# Fitting a minibinder to an Eggerthellaceae amino acid-binding protein

This site on an amino acid-binding protein from Eggerthellaceae posed a mixed chemical problem. Its strands, loops and helix presented nonpolar side chains among charges and backbone polar groups. A binder had to cover the greasy surface without leaving buried polar atoms unpartnered.

Target sequence: MIDQLTVFLGNTEGRLTALCKALGDAGIQMHALALADTTDYGLVRIICDNPAKAMASLGEEGFAASLAKVVAVEVPNVPGGLAQVFGVFDGTELNIEYCYCFADARRSAIVALKTGEEAMELLTKAGFTVLHPNDLYAA

Starting 88-residue minibinder: SEEYVRKVREFFERIAEENPPFFEEVVRELSQAPVPGKDEGLGLGINREAPNRFVLRVYTRDGEVYELRLERDPETGRIRVLSERRVR

Predicted complex (target, then binder):
């Protein structure tokens, strides 16, 4: 599974800009950013090339942040490709709490899924490419 | 390290009073957060002990772990810190 960085932003200052700047100043390459809005507050989900370093850097800047585990899988680049991915879970008891899409450096479409680790084997057996730390993290 | 713990505590105090639905979302997310291993660095965790009582764990860069026992007033959202201790 891949480490997702989750940053909790309150409704003060330009904190999304400050977050992105703090990560950039630490040399962290972002692959994906997804904002889960509430009205005045934000929960920011980030896939990056060095989650451990990102956590350390954000703590120095005073951000409240945590890590979560997600499954990252390549999406077929055809109409209905994402539906093919989700179809793997039909008839299973796996719950997908949330998901979001992004592109990696190879220009592949990737979906991040908040779900159980069992999803990795199901997706692999169905012929999909599941991504691992070596596919997304630096060195 | 105590500066980070203070900033985190103040963040929780603020959101619990100002935005109770967001506070509940943050609690849910942190209840699922993996515990950092020894020397793995920063982290946050929370356990709900009762509807308005929580144990917040703050893992600092220096390998310290602080436990804050929090009680939230159900009518106002105000957080009362019942205890704060360094457990590592």
């Amino acid at each position: 599974m891949i480490d997702q960085l989750t940053v909790f932003l309150g409704n003060t200052e330009g904190r999304l800009t400050a977050l992105c700047k703090a990560l950039g100043d630490a040399g962290i390459q972002m692959h994906a950013l997804a904002l889960a809005d509430t009205t005045d507050y934000g929960l920011v989900r980030i896939i990056c090339d060095n989650p451990a370093k990102a956590m350390a850097s954000l703590g120095e800047e005073g951000f409240a942040a945590s890590l979560a585990k997600v499954v990252a899988v390549e999406v077929p680049n055809v109409p209905g490709g994402l539906a093919q991915v989700f179809g793997v879970f039909d008839g299973t008891e796996l719950n997908i709490e949330y998901c979001y899409c992004f592109a990696d450096a190879r220009r592949s479409a990737i979906v991040a899924l908040k779900t159980g680790e069992e999803a990795m084997e199901l997706l692999t057996k169905a012929g999909f490419t599941v991504l691992h730390p070596n596919d997304l993290y630096a060195a | 390290s105590e500066e980070y713990v203070r900033k985190v505590r103040e963040f929780f105090e603020r959101i619990a009073e100002e935005n109770p639905p967001f506070f509940e979302e943050v609690v849910r997310e942190l209840s699922q957060a993996p515990v950092p291993g020894k020397d793995e660095g920063l982290g946050l965790g929370i356990n709900r002990e009762a509807p308005n009582r929580f144990v917040l764990r703050v893992y600092t860069r220096d390998g310290e772990v602080y436990e804050l026992r929090l009680e939230r007033d159900p009518e106002t959202g105000r957080i009362r810190v019942l205890s704060e201790r360094r457990v590592r």

All structures and outcomes here were computed, so they are plausible predictions that no measurement has checked. Each step mutated the best design so far, called the parent. Target residues are labelled as such, and all others belong to the binder.

## 1. Position 39

The first mutation was D to E at position 39, a loop site with no stable target contact. The variant's predicted affinity stayed about level with the parent's, and the parent was kept. E39 only grazed target A52, so the longer acid apparently added little.

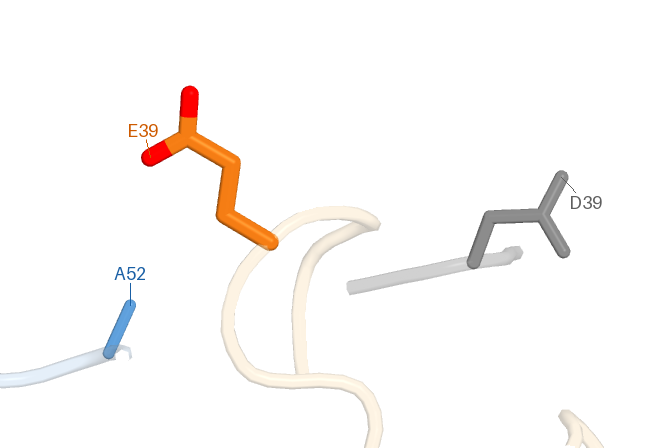
D to E at position 39 near target A52, with the old binder overlaid on the new pose (old side chain gray, new orange, target residues blue). These views use one predicted model apiece and draw its polar contacts as dashes; the text goes by what most predictions agree on, which may be fewer bonds.

## 2. Position 22

F to Y at position 22 added a hydroxyl to a helix 2 ring that lay against target F8, Y41 and G42. Per the model, this probably enhanced recognition, and the variant became the parent.

Y22 touched target L9 and G42 and hydrogen-bonded to their backbones. F11 also reached target L9, while E25 came near the like-charged target D37. Tyrosine probably suited this spot because it kept an aromatic surface while satisfying backbone polar groups, which a phenylalanine ring cannot do.

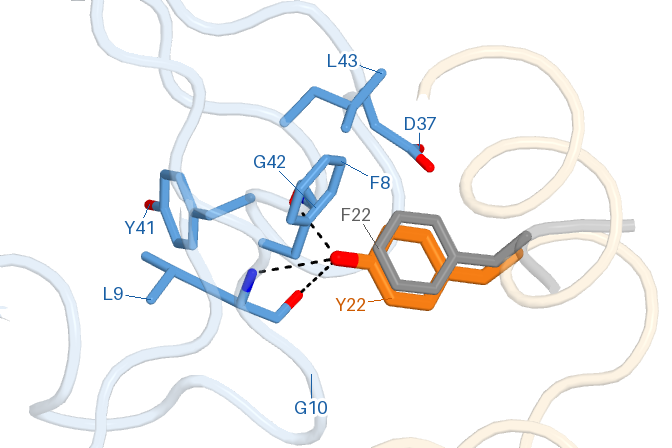
F to Y at position 22 among target F8, L9, Y41 and G42.

## 3. Position 40

E to S at position 40 shortened a loop residue that made no lasting contact. The mutation was expected to leave binding intact and was not adopted. S40 brushed target A52 and Y22 lost its side-chain packing with target L9, with little apparent net effect.

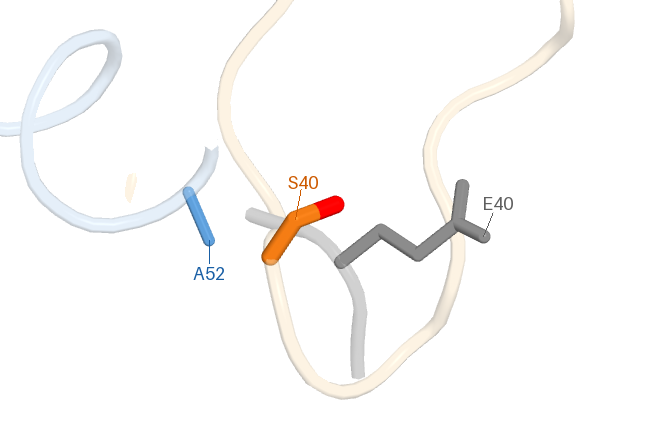
E to S at position 40 near target A52, with the old binder overlaid on the new pose.

## 4. Positions 30, 44 and 61

This step combined L to F at position 30, L to H at position 44 and R to T at position 61. L30 had touched target F8, L44 had covered target A64 and A65, and R61 had formed a salt bridge with target E60.

Predicted affinity sank far below that of the parent, which stayed. The model could not place the variant reliably. A bulkier ring or a polar histidine may have disturbed nonpolar packing, but no single mutation could be blamed.

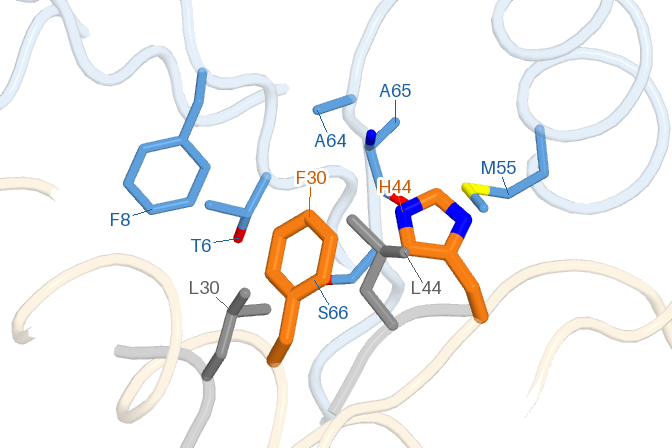
L to H at position 44 and L to F at position 30, with target F8, M55, A64 and A65.

## 5. Positions 11, 42 and 44

F to Y at position 11 came with L to F at position 42 and L to M at position 44. F11 had contacted target F8, L9, G10 and A64; L42 had met target M55; and L44 had rested on target A64 and A65.

Per the model, the combination severely impaired recognition, and it was dropped. No trustworthy bound arrangement emerged. Reshaping several nonpolar contacts at once may have spoiled the fit.

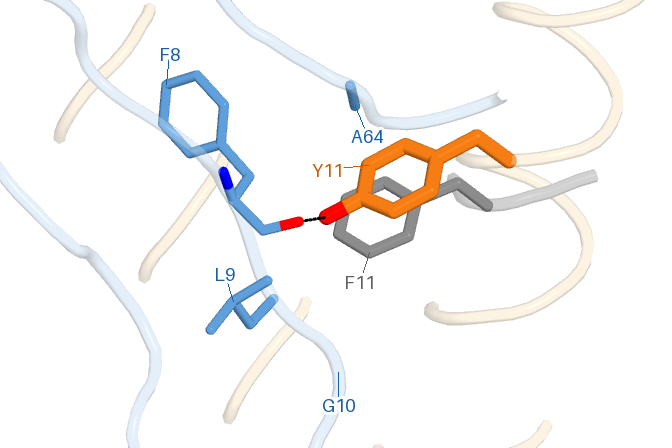
F to Y at position 11 beside target F8, L9, G10 and A64.

## 6. Position 34

P to E at position 34 replaced a loop proline that only skimmed target L67. Introducing it was predicted to raise binding, and it was carried forward.

E34 made a backbone-to-backbone hydrogen bond with target L67 and lay along target L67, A68 and K69. Packing was lost between Y22 and target L9, and between L44 and target A65. Proline lacks an amide hydrogen and restricts the backbone, so removing it plausibly let the loop pair with the target strand. The gain need not have come from the new charge.

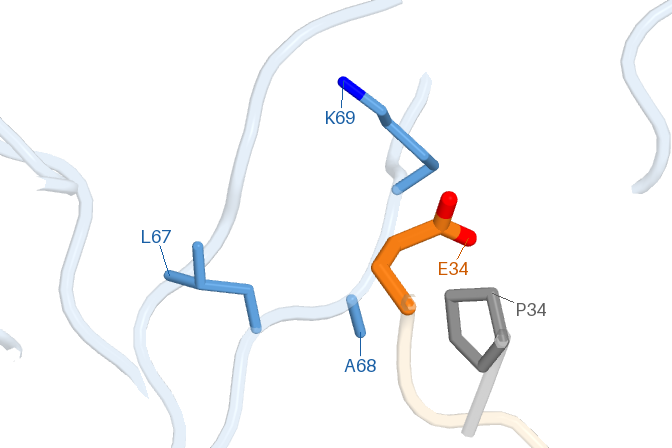
P to E at position 34 alongside target L67, A68 and K69.

## 7. Position 29

E to Y at position 29 replaced a helix 2 residue that touched target F8 and L43 and formed a salt bridge with target R45. Modelled affinity fell far below the parent's, so E29 stayed. The variant had no dependable placement on the target. Losing the charge pair, adding a bulky ring, or both could have been responsible.

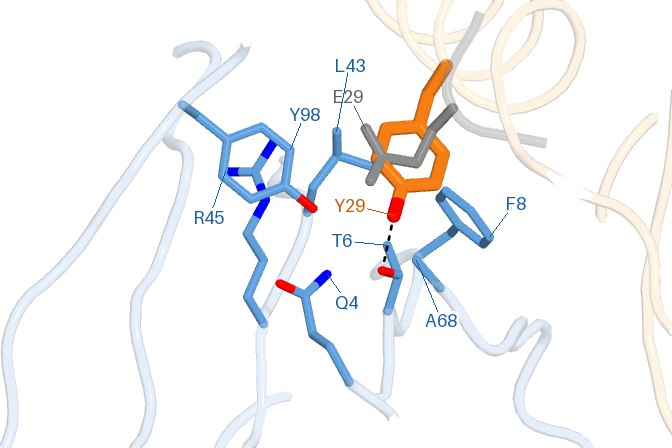
E to Y at position 29 near target F8, L43 and R45.

## 8. Position 40

E to S at position 40 was tried on the current parent, where E40 grazed target A52. Per the model, recognition was essentially unchanged, and the parent stood. S40 settled against target A52, while target A56 gained contact with R61 and lost it with L42. These small rearrangements seemingly brought no net benefit.

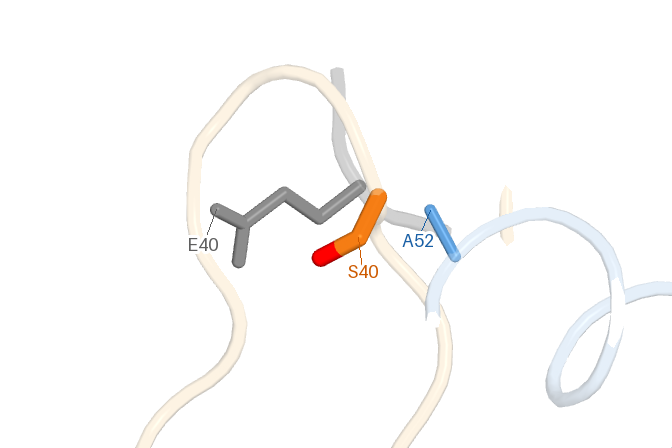
E to S at position 40 beside target A52.

## 9. Positions 22, 40 and 42

This step joined Y to W at position 22, E to A at position 40 and L to A at position 42. Y22 had hydrogen-bonded to the backbone of target L9 and G42 and touched target Y41 and G42. E40 had brushed target A52, and L42 had covered target M55, A56 and G59.

Introducing the set was expected to lower binding sharply, and it was discarded. The complex was too uncertain to read contacts from. Tryptophan lacks tyrosine's hydroxyl and alanine lacks leucine's reach, so either loss might have contributed.

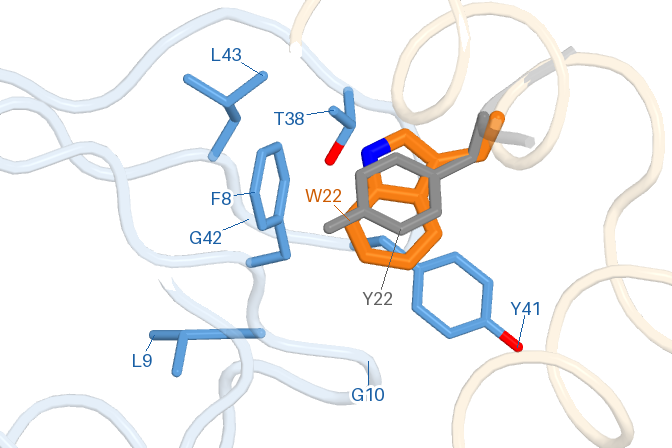
Y to W at position 22 among target F8, L9, Y41 and G42.

## 10. Position 11

F to W at position 11 enlarged a helix 1 ring resting on target F8 and A64. Computed affinity dropped below the parent's, and F11 was retained. W11 touched the same residues, so the contacts did not explain the decline. The larger ring may simply have fitted less comfortably.

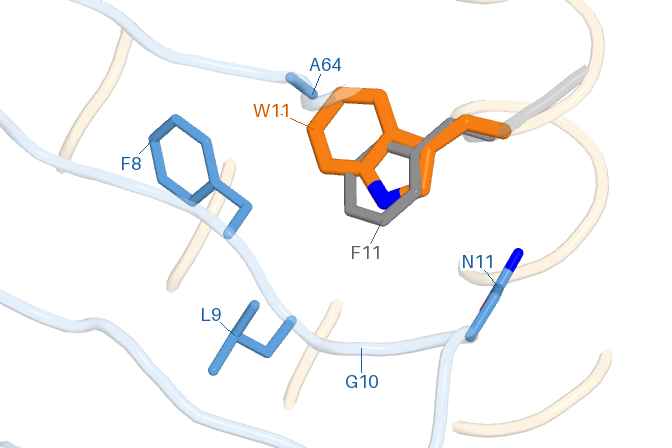
F to W at position 11 with target F8, L9, G10 and A64.

## 11. Position 15

I to L at position 15 moved the branch point of a helix 1 side chain touching target Y41. Per the model, this probably impaired recognition, and the parent remained. L15 held no steady contact, although E29 gained a hydrogen bond to target T6. Since the two side chains are isomers, shape probably mattered more than size beside the target's ring.

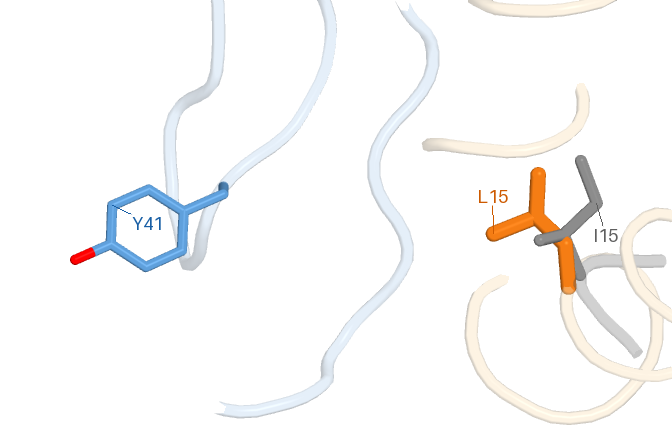
I to L at position 15 near target Y41.

## 12. Positions 11, 29 and 44

F to Y at position 11 was combined with E to N at position 29 and L to M at position 44. F11 had met target F8 and A64, and L44 also touched that alanine. E29 had lain against target F8 and L43 while pairing with target R45.

Introducing these mutations was predicted to weaken binding greatly, and none was kept. No credible complex resulted. Asparagine cannot form a salt bridge, which echoed step 7, but the other two mutations had also appeared in step 5, leaving the cause unresolved.

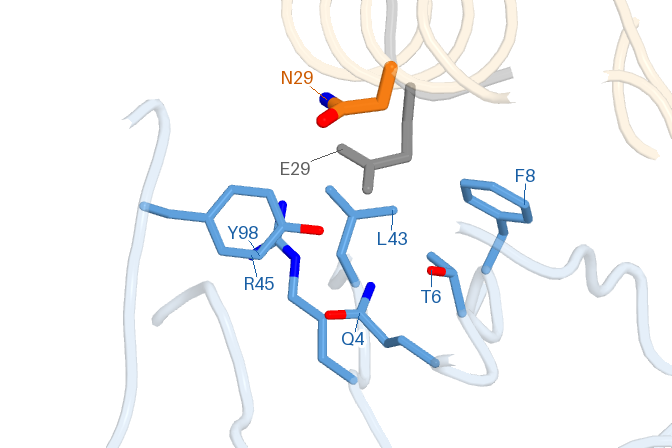
E to N at position 29 near target F8, L43 and R45, with the variant overlaid on the earlier pose.

## 13. Position 61

R to V at position 61 removed the loop arginine that formed a salt bridge with target E60. Predicted affinity rose above the parent's, and the variant took its place.

V61 nestled against target A56, which L42 no longer touched, and L44 regained target A65. Exposed salt bridges often contribute little because water competes for both charges, so a compact nonpolar contact may have been worth more here.

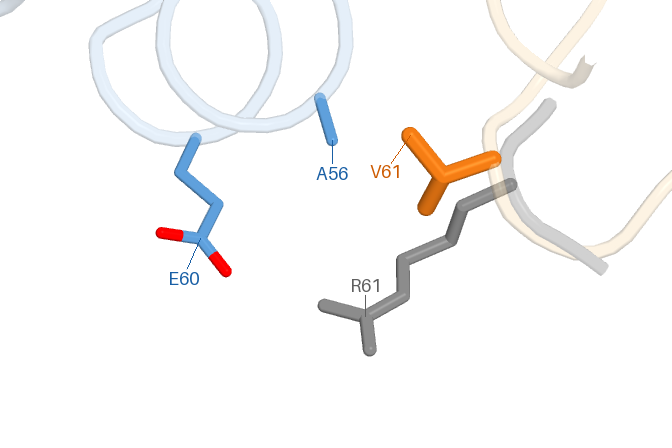
R to V at position 61 with target A56 and E60.

## 14. Positions 15, 40 and 46

This step made I to A at position 15, E to S at position 40 and I to M at position 46. I15 had touched target Y41, while E40 and the strand residue I46 had no persistent contacts. Per the model, the combination probably enhanced recognition, and all three were carried forward.

A15 still touched target Y41, and neither S40 nor M46 engaged the target. Y4 gained target F63, V8 gained target A64, and F11 exchanged target A64 for target Y41. Y22 lost its hydrogen bond to target L9. Alanine may have let helix 1 settle differently while keeping the contact that leucine had lost, but no variant isolated its effect.

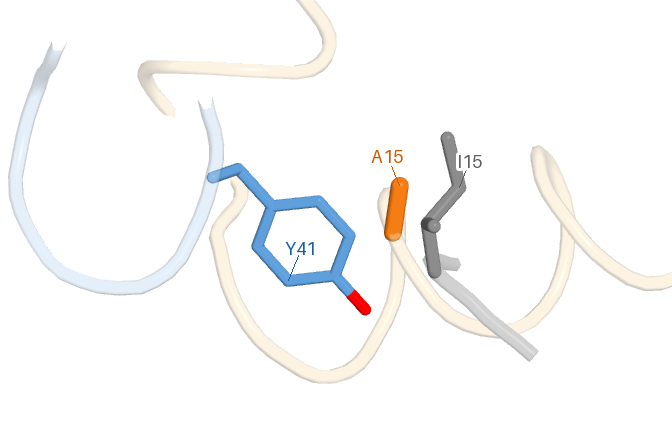
I to A at position 15 beside target Y41.

## 15. Position 12

F to L at position 12 removed a helix 1 ring that touched target F8. The mutation was expected to leave binding about the same, and the parent was kept. L12 made no regular contact and V8 lost target A64, suggesting that both contacts were dispensable.

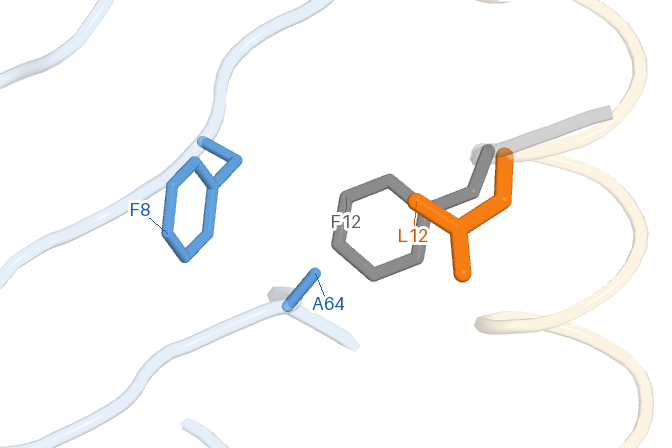
F to L at position 12 with target F8 and A64.

## 16. Positions 35, 42 and 75

Three loop mutations came together: V to I at position 35, L to A at position 42 and E to R at position 75. Only L42 had consistently touched the target, at its M55 and G59. Modelled affinity sank far below the parent's, and the set was rejected.

The binder shifted, and none of the new residues held a contact. Y4 lost target F63, V8 lost target A64, and N19 lost its hydrogen bond to target T38. Shortening L42, as in step 9, was a plausible cause but was never tested alone.

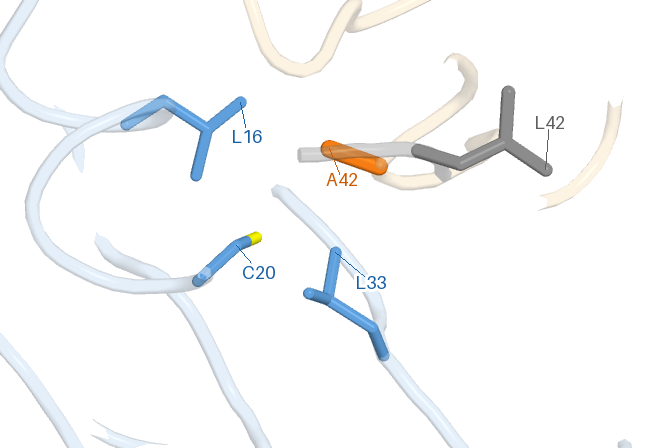
L to A at position 42 with target L16, C20 and L33, the old binder overlaid on the new pose.

## 17. Position 30

L to P at position 30 replaced a helix 2 residue lying against target F8. Per the model, recognition suffered severely, and L30 stayed. The bound position could not be established. Proline probably both disturbed the helix and removed leucine's nonpolar contact.

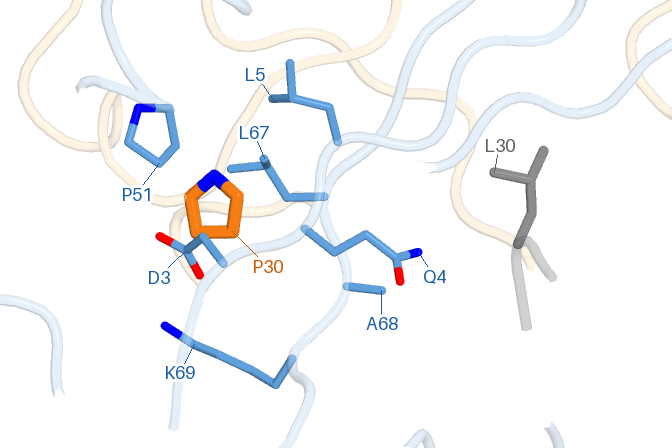
L to P at position 30 with target L5, P51 and L67, the variant overlaid on the earlier pose.

## What the predictions favored

The best design came from step 14, with a confidently modelled interface and predicted binding far better than the start's. It carried A15, Y22, E34, S40, M46 and V61.

Final sequence: SEEYVRKVREFFERAAEENPPYFEEVVRELSQAEVPGKDSGLGLGMNREAPNRFVLRVYTVDGEVYELRLERDPETGRIRVLSERRVR

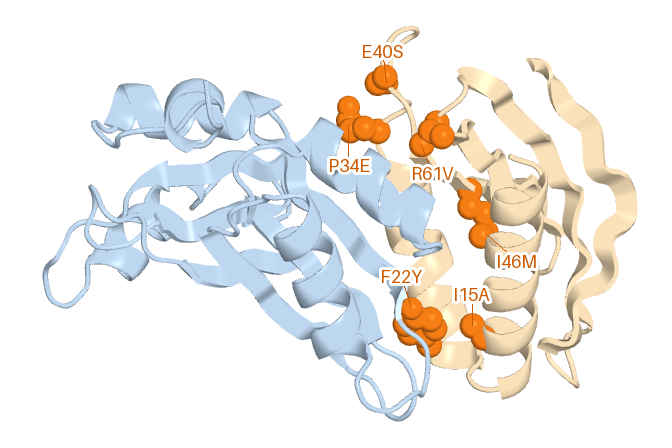
The final complex, with the target pale blue, the binder pale orange and side chains that differ from the start as orange spheres.

The predictions favored nonpolar cover for target F8, supplied by F11, V26 and L30, with phenylalanine preferred to tryptophan at position 11. Around it they favored specific polar partners: tyrosine at 22 for the backbone of target G42, glutamate at 29 for target R45, and a backbone at 34 able to pair with target L67. Beside target Y41, isoleucine at 15 did better than leucine, and alanine served well in combination. Compact, nonpolar valine at 61 suited target A56. Leucines at 42 and 44 covered target M55, G59, A64 and A65, though evidence of their importance came only from combined mutations.

Positions 12, 39 and 40 tolerated the single mutations tried. The predictions argued against proline at 30, tyrosine at 29, and the combinations that shortened L42 or replaced L44.